# Side-chain replacements in a minibinder against 7,8-dihydroneopterin aldolase

A largely helical site on 7,8-dihydroneopterin aldolase from Spirochaetota poses a mixed chemical problem: aliphatic and aromatic side chains lie among charges of both signs. A binder must cover the nonpolar surface while leaving polar groups with either a partner or access to water. The candidate here is a 79-residue minibinder that meets the site with two helices and their connecting loop.

Target sequence: MAIIKIKNLKVKTIIGIFNHEREASQDLILNIKIAFNSTIASQTDNIQDTIDYQLLKRTIINSVEKSNFNLLEKLVEYILDIIMSYTLVTSATVEIDKPDALRFVDSVSITSSRKR

Starting binder sequence: NEEEEQQKPLTDEQAESMAQEVQDLYNALMTLAGLLVEKGGGGNEVTKQELESLRVMRERLLAKMAEFARRMAAMLAQQ

Predicted starting complex, target first:
Amino acid sequence: MAIIKIKNLKVKTIIGIFNHEREASQDLILNIKIAFNSTIASQTDNIQDTIDYQLLKRTIINSVEKSNFNLLEKLVEYILDIIMSYTLVTSATVEIDKPDALRFVDSVSITSSRKR
Amino acid sequence: NEEEEQQKPLTDEQAESMAQEVQDLYNALMTLAGLLVEKGGGGNEVTKQELESLRVMRERLLAKMAEFARRMAAMLAQQ
């Protein structure tokens, strides 16, 4: 069992319900933790037995940039759908940080997890 | 819960939301597929796990499409 952490991944997407949010992309910060079965890869040293982290990262970025969800809750489940499509993944946790969501705070975040 | 949800007619807002979910899954599937084509075209080996991930995403899309069609049919039958 191994853990991949993708730290402070910056993405831009339309997110939120207000008119100004529907018309312009906002910066979000993703923090992603992925637990996966590394037993076979640690024994074989074979790329067929592991996860291509660069491919996963690019898939998340490009999918999120094309999205326009209203709610962070929906966006986080969408990202989990992508990650959990990899059958080697046993669990994942995604935190989305929305820095401009509320006045007088640095940010608002949502964290959601899924286990296989 | 699934049975209870399926017995209720969809509102216009719920139907739009389900259609959007289908579109979002389609976009994610096509994004992954495009990146895999790029990877293979660049001389890197596309793995069996990556092809399996594509298959899983496709199955999720098809399941959501079928759910949407079933809910729409149920809504129309109750009119």

All structures and changes in binding are computed, not measured. Each variant is compared with its parent, the best design so far.

## 1. Binder positions 21 and 39

Helix 1 receives glycine in place of Glu21 and tyrosine in place of Lys39. The old residues form salt bridges with target Lys74 and Asp52, respectively. The result is a large loss of predicted affinity.

No reliable bound arrangement emerges. Removing the charge pairs may contribute, as may glycine's tendency to destabilize helices.

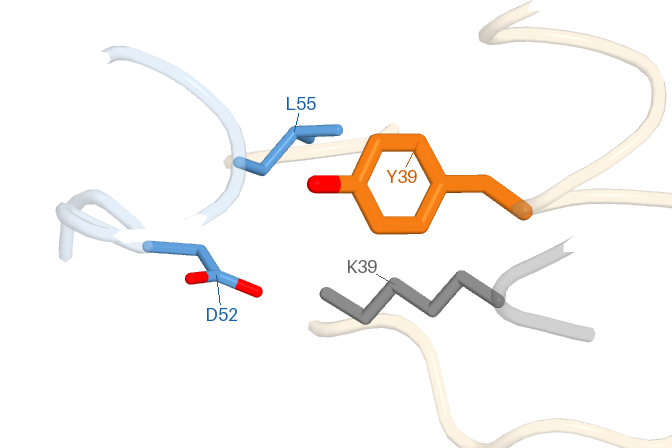
Tyrosine (orange) in place of binder Lys39 (gray), overlaid on the parent's pose, with target Asp52 and Leu55 in blue. Dashes in these pictures mark polar contacts in a single prediction; the text follows the consensus of the predictions, so the two can differ.

## 2. Binder positions 39 and 45

This variant has glutamate in place of Lys39, the partner of target Asp52, and phenylalanine in place of Glu45, a loop residue hydrogen-bonded to target Gln48. It is predicted to bind far less avidly than the parent.

The binder cannot be placed with confidence. Repulsion from target Asp52 is plausible but cannot be separated from the loop change.

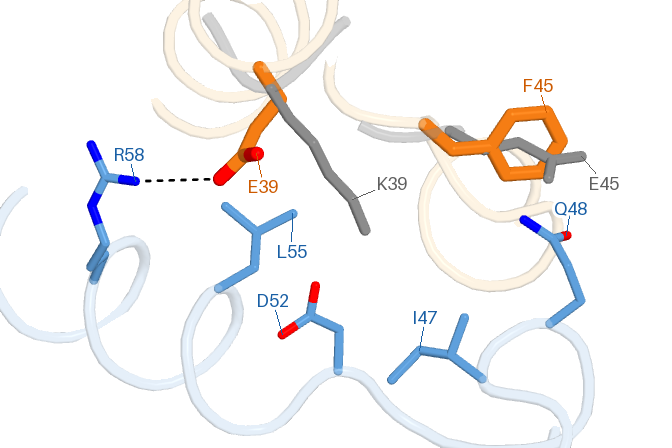
Glutamate in place of binder Lys39 and phenylalanine in place of Glu45, with target Gln48 and Asp52.

## 3. Binder position 50

Helix 2 takes tryptophan in place of Glu50, which rests against target Leu55 near the like-charged Asp52. Following this replacement, predicted binding is greatly reduced.

The bound geometry is uncertain. The indole may fit poorly, or the glutamate may serve a purpose that its contacts do not reveal.

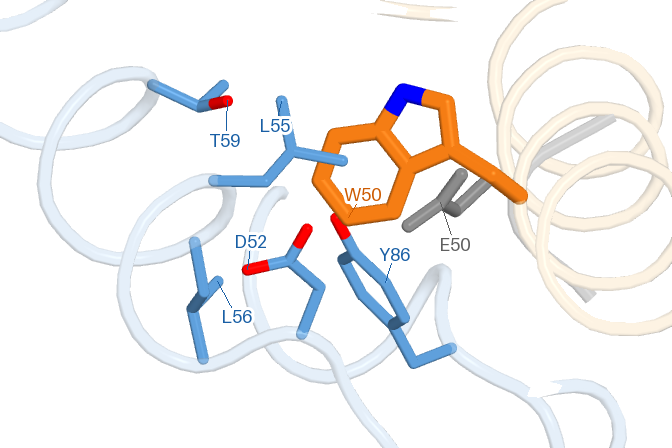
Tryptophan in place of binder Glu50, overlaid on the parent's pose, with target Asp52, Leu55 and Tyr86.

## 4. Binder positions 52 and 60

Helix 2 carries valine in place of Glu52, which grazes target Thr87, and aspartate in place of Arg60, which packs and forms a salt bridge with target Asp81 near target Arg114. The pair appears detrimental to modelled binding.

Val52 remains peripheral, Asp60 has no lasting contact, and binder Leu32 leaves target Leu55. Exchanging the partner of Asp81 for another acid is a likely cost.

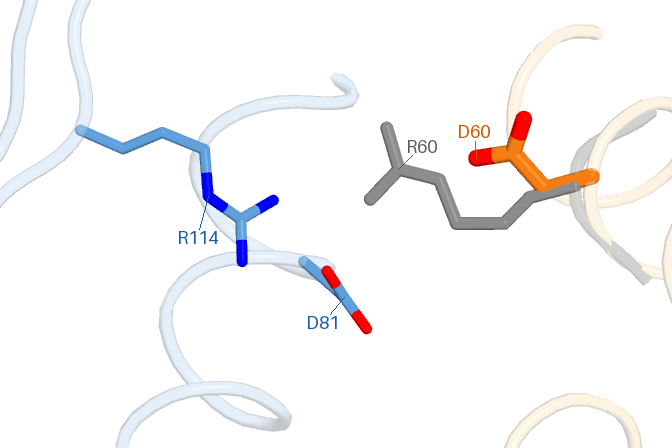
Aspartate in place of binder Arg60, with target Asp81 and Arg114.

## 5. Binder position 56

Glutamine stands in place of Val56, a helix 2 residue lying against target Ser85. The variant shows a loss of predicted affinity.

Gln56 keeps that packing. Binder Ser53 gains a hydrogen bond to the Ser85 backbone, while binder Lys48 loses its backbone hydrogen bond with target Gln48. This exchange does not clearly explain the decline.

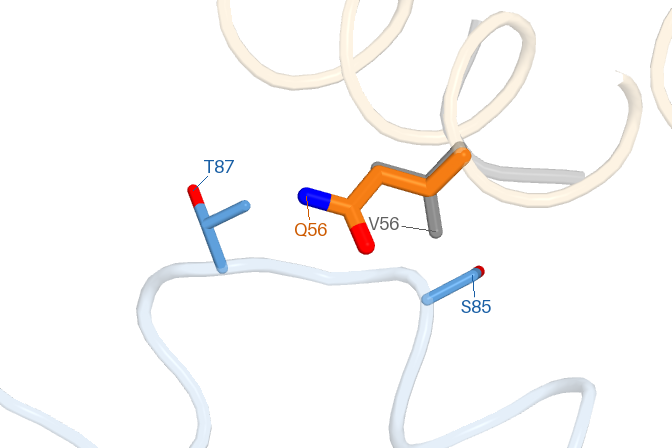
Glutamine in place of binder Val56, with target Ser85 and Thr87.

## 6. Binder positions 28 and 35

Helix 1 has leucine in place of Ala28, which sits against target Tyr78 and Ile82, and tryptophan in place of Leu35, which contacts target Leu55, Arg58 and Thr59. The variant is expected to bind much less avidly than the parent.

No dependable complex is obtained. Both replacements enlarge side chains that are already packed, so crowding at either could hold the helix off the target.

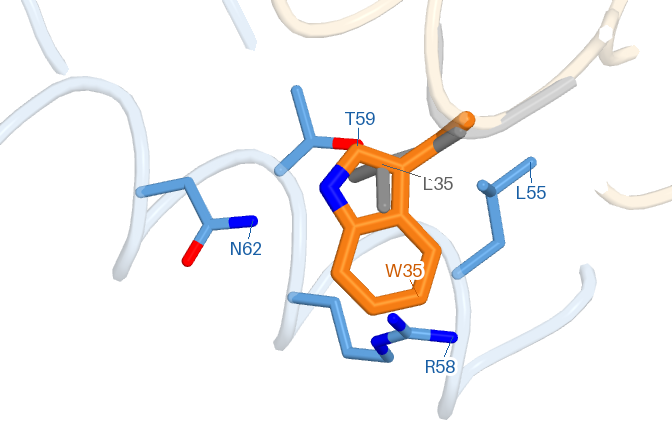
Tryptophan in place of binder Leu35, overlaid on the parent's pose, with target Leu55, Arg58 and Thr59.

## 7. Binder positions 39 and 49

Glutamine in place of Lys39 accompanies aspartate in place of Gln49. The lysine pairs with target Asp52, while Gln49, on helix 2, touches target Tyr86 and Leu88 and hydrogen-bonds to Thr87. Following these replacements, computed binding is sharply reduced.

The binder's placement is unresolved. Glutamine cannot form a salt bridge, and the shorter aspartate lacks a side-chain hydrogen-bond donor; either change could matter.

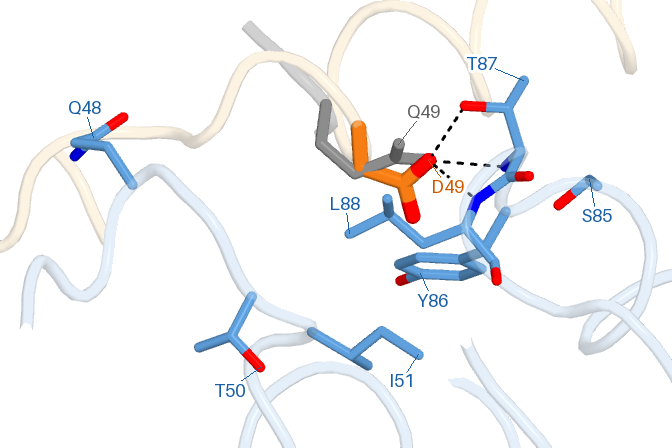
Aspartate in place of binder Gln49, with target Tyr86, Thr87 and Leu88.

## 8. Binder positions 31 and 56

Serine stands in place of both Thr31 and Val56. The threonine, on helix 1, meets target Thr59 and Asn62 and hydrogen-bonds to Lys66; the valine meets target Ser85. The combination appears harmful to predicted binding.

Both serines only brush the target, suggesting that the missing methyl groups provide useful packing at one or both positions.

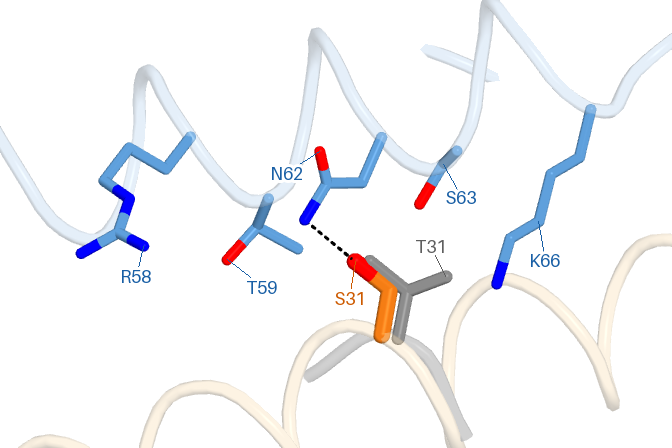
Serine in place of binder Thr31, with target Thr59, Asn62 and Lys66.

## 9. Binder position 50

Glutamine in place of Glu50 neutralizes the side chain beside target Asp52 and Leu55. A large loss of predicted affinity follows.

Gln50 still contacts Leu55 and now hydrogen-bonds to Asp52. Elsewhere, however, binder Glu45 and Lys48 lose their hydrogen bonds with target Gln48, as does binder Ser53 with target Ser85. Since tryptophan also fares poorly here, glutamate may help position the loop and the start of helix 2.

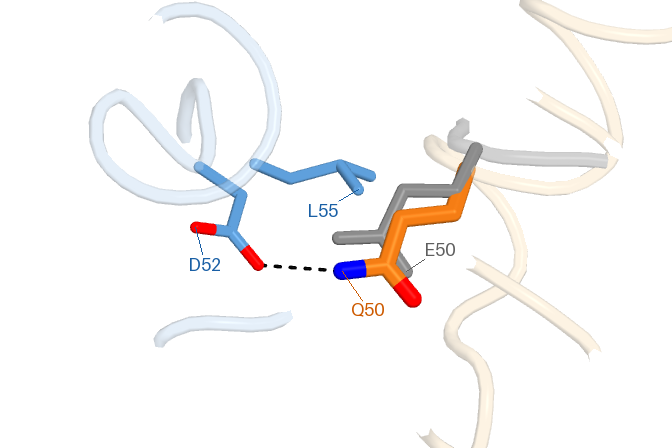
Glutamine in place of binder Glu50, with target Asp52 and Leu55.

## 10. Binder positions 38 and 60

This variant has lysine in place of Glu38 on helix 1 and isoleucine in place of Arg60. The old residues form salt bridges with target Arg58 and Asp81, respectively. The variant is predicted to bind less avidly than the parent.

Lys38 finds no stable partner, and Ile60 scarcely reaches Asp81. Giving up charge pairing without gaining packing probably accounts for the decline.

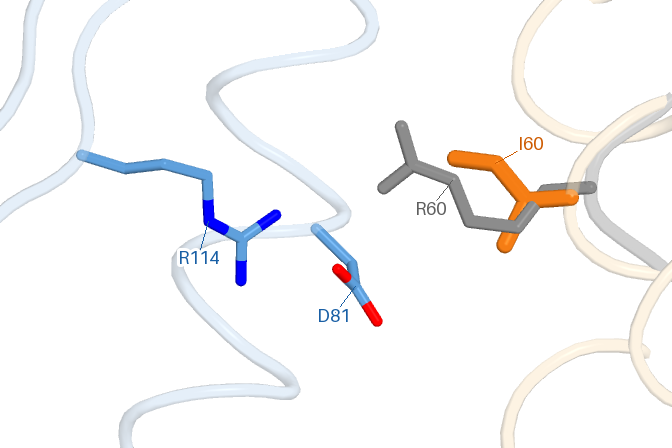
Isoleucine in place of binder Arg60, with target Asp81 and Arg114.

## 11. Binder position 60

Aspartate in place of Arg60, the partner of target Asp81, is now the sole replacement. It appears severely detrimental to modelled binding.

No trustworthy pose results, plausibly because the two carboxylates repel. The contacts do not explain why the loss is milder alongside binder Val52 in variant 4.

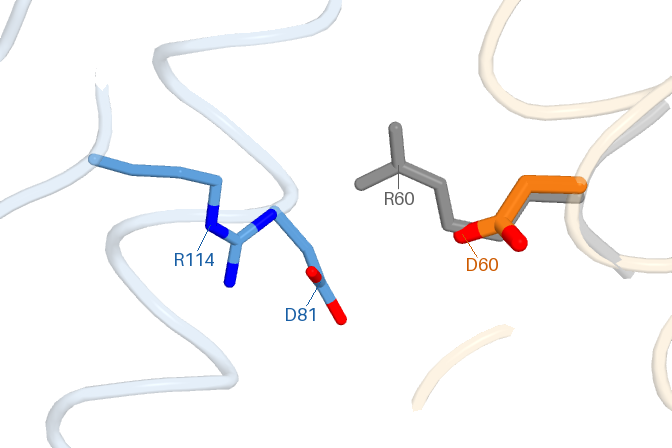
Aspartate in place of binder Arg60, overlaid on the parent's pose, with target Asp81 and Arg114.

## 12. Binder positions 24 and 25

Helix 1 receives methionine in place of Asp24 and lysine in place of Leu25. Asp24 lies against target Phe69 and Tyr78, with a backbone hydrogen bond to the latter; Leu25 skims target Tyr78 and Asp81. The variant gains predicted affinity and becomes the parent.

Met24 keeps the old contacts and adds target Ser67, while binder Gln20 hydrogen-bonds to target Asn68. Lys25 takes over the Asp81 salt bridge from binder Arg60. A thioether probably suits the aromatic patch better than a carboxylate does, although neither replacement is tested alone.

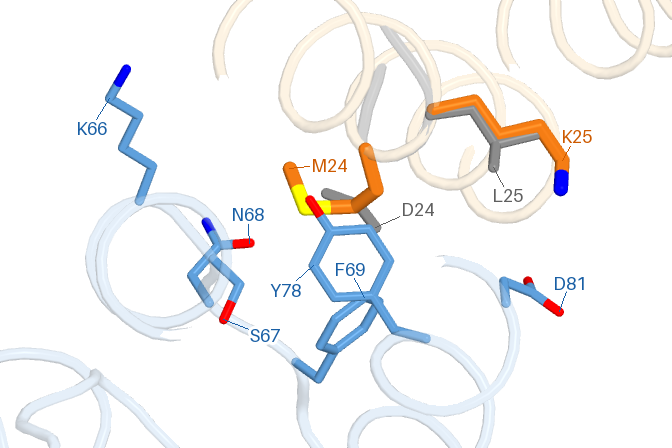
Methionine in place of binder Asp24 and lysine in place of Leu25, with target Ser67, Phe69, Tyr78 and Asp81.

## 13. Binder position 53

Helix 2 takes valine in place of Ser53, which contacts target Ser85 and Tyr86 and hydrogen-bonds to the former. Following this replacement, predicted binding is essentially unaltered, and the parent is retained.

Val53 preserves the packing without the hydrogen bond. Binder Gln49 loses a hydrogen bond to target Thr87, but binder Arg60 gains one to Ser85 and binder Thr47 reaches target Ile47. These shifts may roughly cancel.

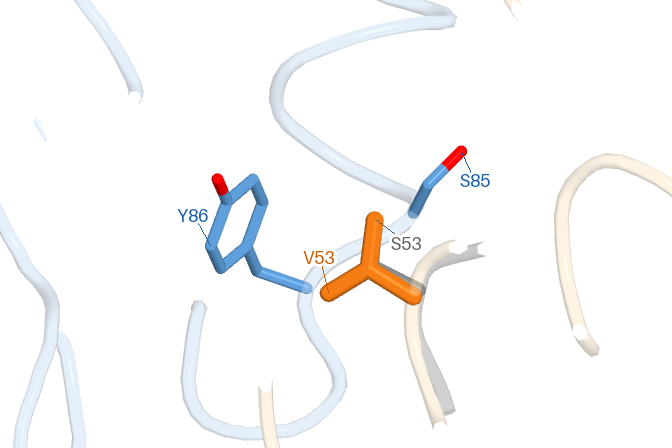
Valine in place of binder Ser53, with target Ser85 and Tyr86.

## 14. Binder position 25

This variant has tyrosine in place of Lys25, the current salt-bridge partner of target Asp81. It is predicted to bind more avidly than the parent and is carried forward.

Tyr25 packs against target Tyr78 and Asp81 and hydrogen-bonds to the acid, which also regains its bridge with binder Arg60. These gains seem to outweigh the contacts lost between binder Gln20, Thr31 and Leu32 and target Asn68, Lys66 and Leu55, respectively.

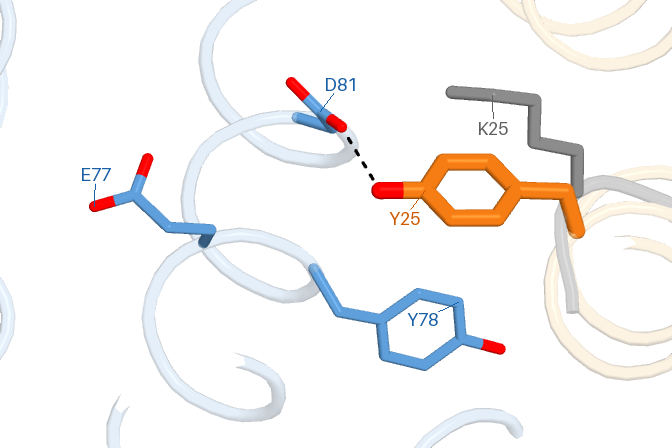
Tyrosine in place of binder Lys25, with target Glu77, Tyr78 and Asp81.

## 15. Binder position 32

Histidine stands in place of Leu32, a helix 1 residue now resting on target Thr59. The replacement appears inconsequential for predicted binding and is not kept.

His32 touches both Thr59 and target Tyr86, but helix 2 sheds some contacts with target Asp81 and Ser85, perhaps offsetting the gain.

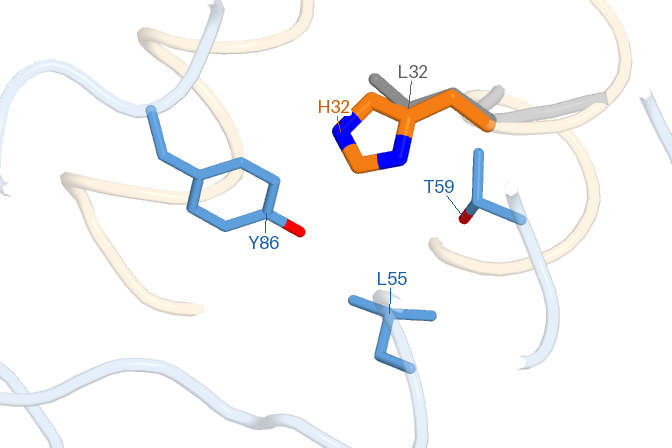
Histidine in place of binder Leu32, with target Leu55, Thr59 and Tyr86.

## 16. Binder positions 53 and 60

Alanine in place of Ser53 accompanies isoleucine in place of Arg60. The serine hydrogen-bonds to target Ser85; the arginine engages both the side chain and backbone of target Asp81, near target Arg114. The result is a gain in predicted affinity, and both replacements are kept.

Ala53 still packs against target Ser85 and Tyr86, and Ile60 against Asp81, although binder Gln49 leaves Tyr86. Alanine's helix preference and relief of repulsion from Arg114 may both help. Isoleucine also occurs in the unfavorable variant 10, so its value may depend on the accompanying residues.

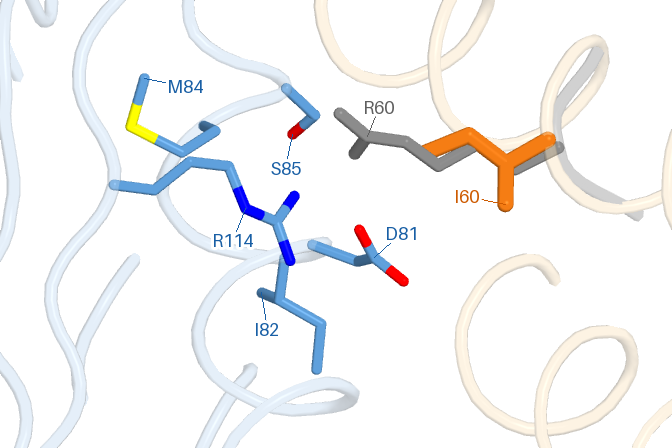
Isoleucine in place of binder Arg60, with target Asp81, Ser85 and Arg114.

## 17. Binder position 48

Helix 2 has isoleucine in place of Lys48, which shares a backbone hydrogen bond with target Gln48. The variant is expected to bind about as well as the parent, which is retained.

Ile48 makes no persistent contact, suggesting that this hydrogen bond contributes little here.

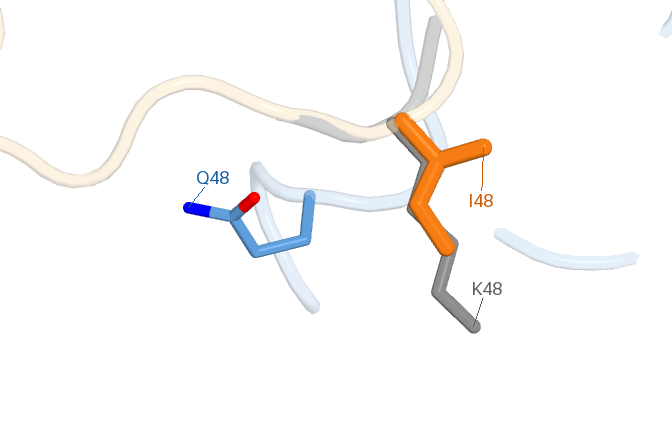
Isoleucine in place of binder Lys48, with target Gln48.

## The resulting design and the target's preferences

Variant 16 is the best overall, with a confidently modelled interface and much better predicted binding than the starting design. It carries methionine in place of Asp24, tyrosine in place of Leu25, alanine in place of Ser53 and isoleucine in place of Arg60.

Final binder sequence: NEEEEQQKPLTDEQAESMAQEVQMYYNALMTLAGLLVEKGGGGNEVTKQELEALRVMREILLAKMAEFARRMAAMLAQQ

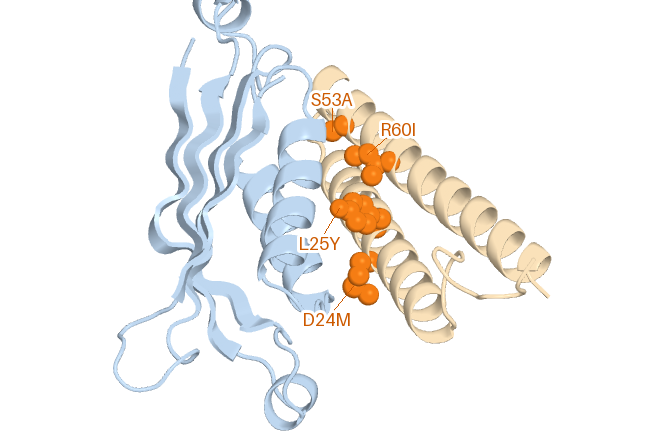
The final complex, with the target pale blue, the binder pale orange and side chains that differ from the start as orange spheres.

On helix 1, the predictions favor covering target Phe69, Tyr78 and Ile82 with a flexible nonpolar residue at binder position 24, a small one at 28, and an aromatic at 25 that can also hydrogen-bond to target Asp81. Binder Thr31 and Leu35 supply medium-sized packing around target Thr59. Binder Glu21, Glu38 and Lys39 complement target Lys74, Arg58 and Asp52, though none of these charges is tested alone.

On helix 2, they favor nonpolar side chains at binder positions 53, 56, 57 and 60, along target Asp81 to Tyr86. Nearer the loop, they favor keeping the hydrogen-bonding binder residues Glu45 and Gln49, as well as Glu50 despite its acidic neighbor.

Single replacements argue against aspartate at binder position 60, glutamine at 56, and glutamine or tryptophan at 50. Less decisively, paired replacements predict a cost to enlarging 28 and 35, trimming 31 and 56, or removing the complementary charges of helix 1.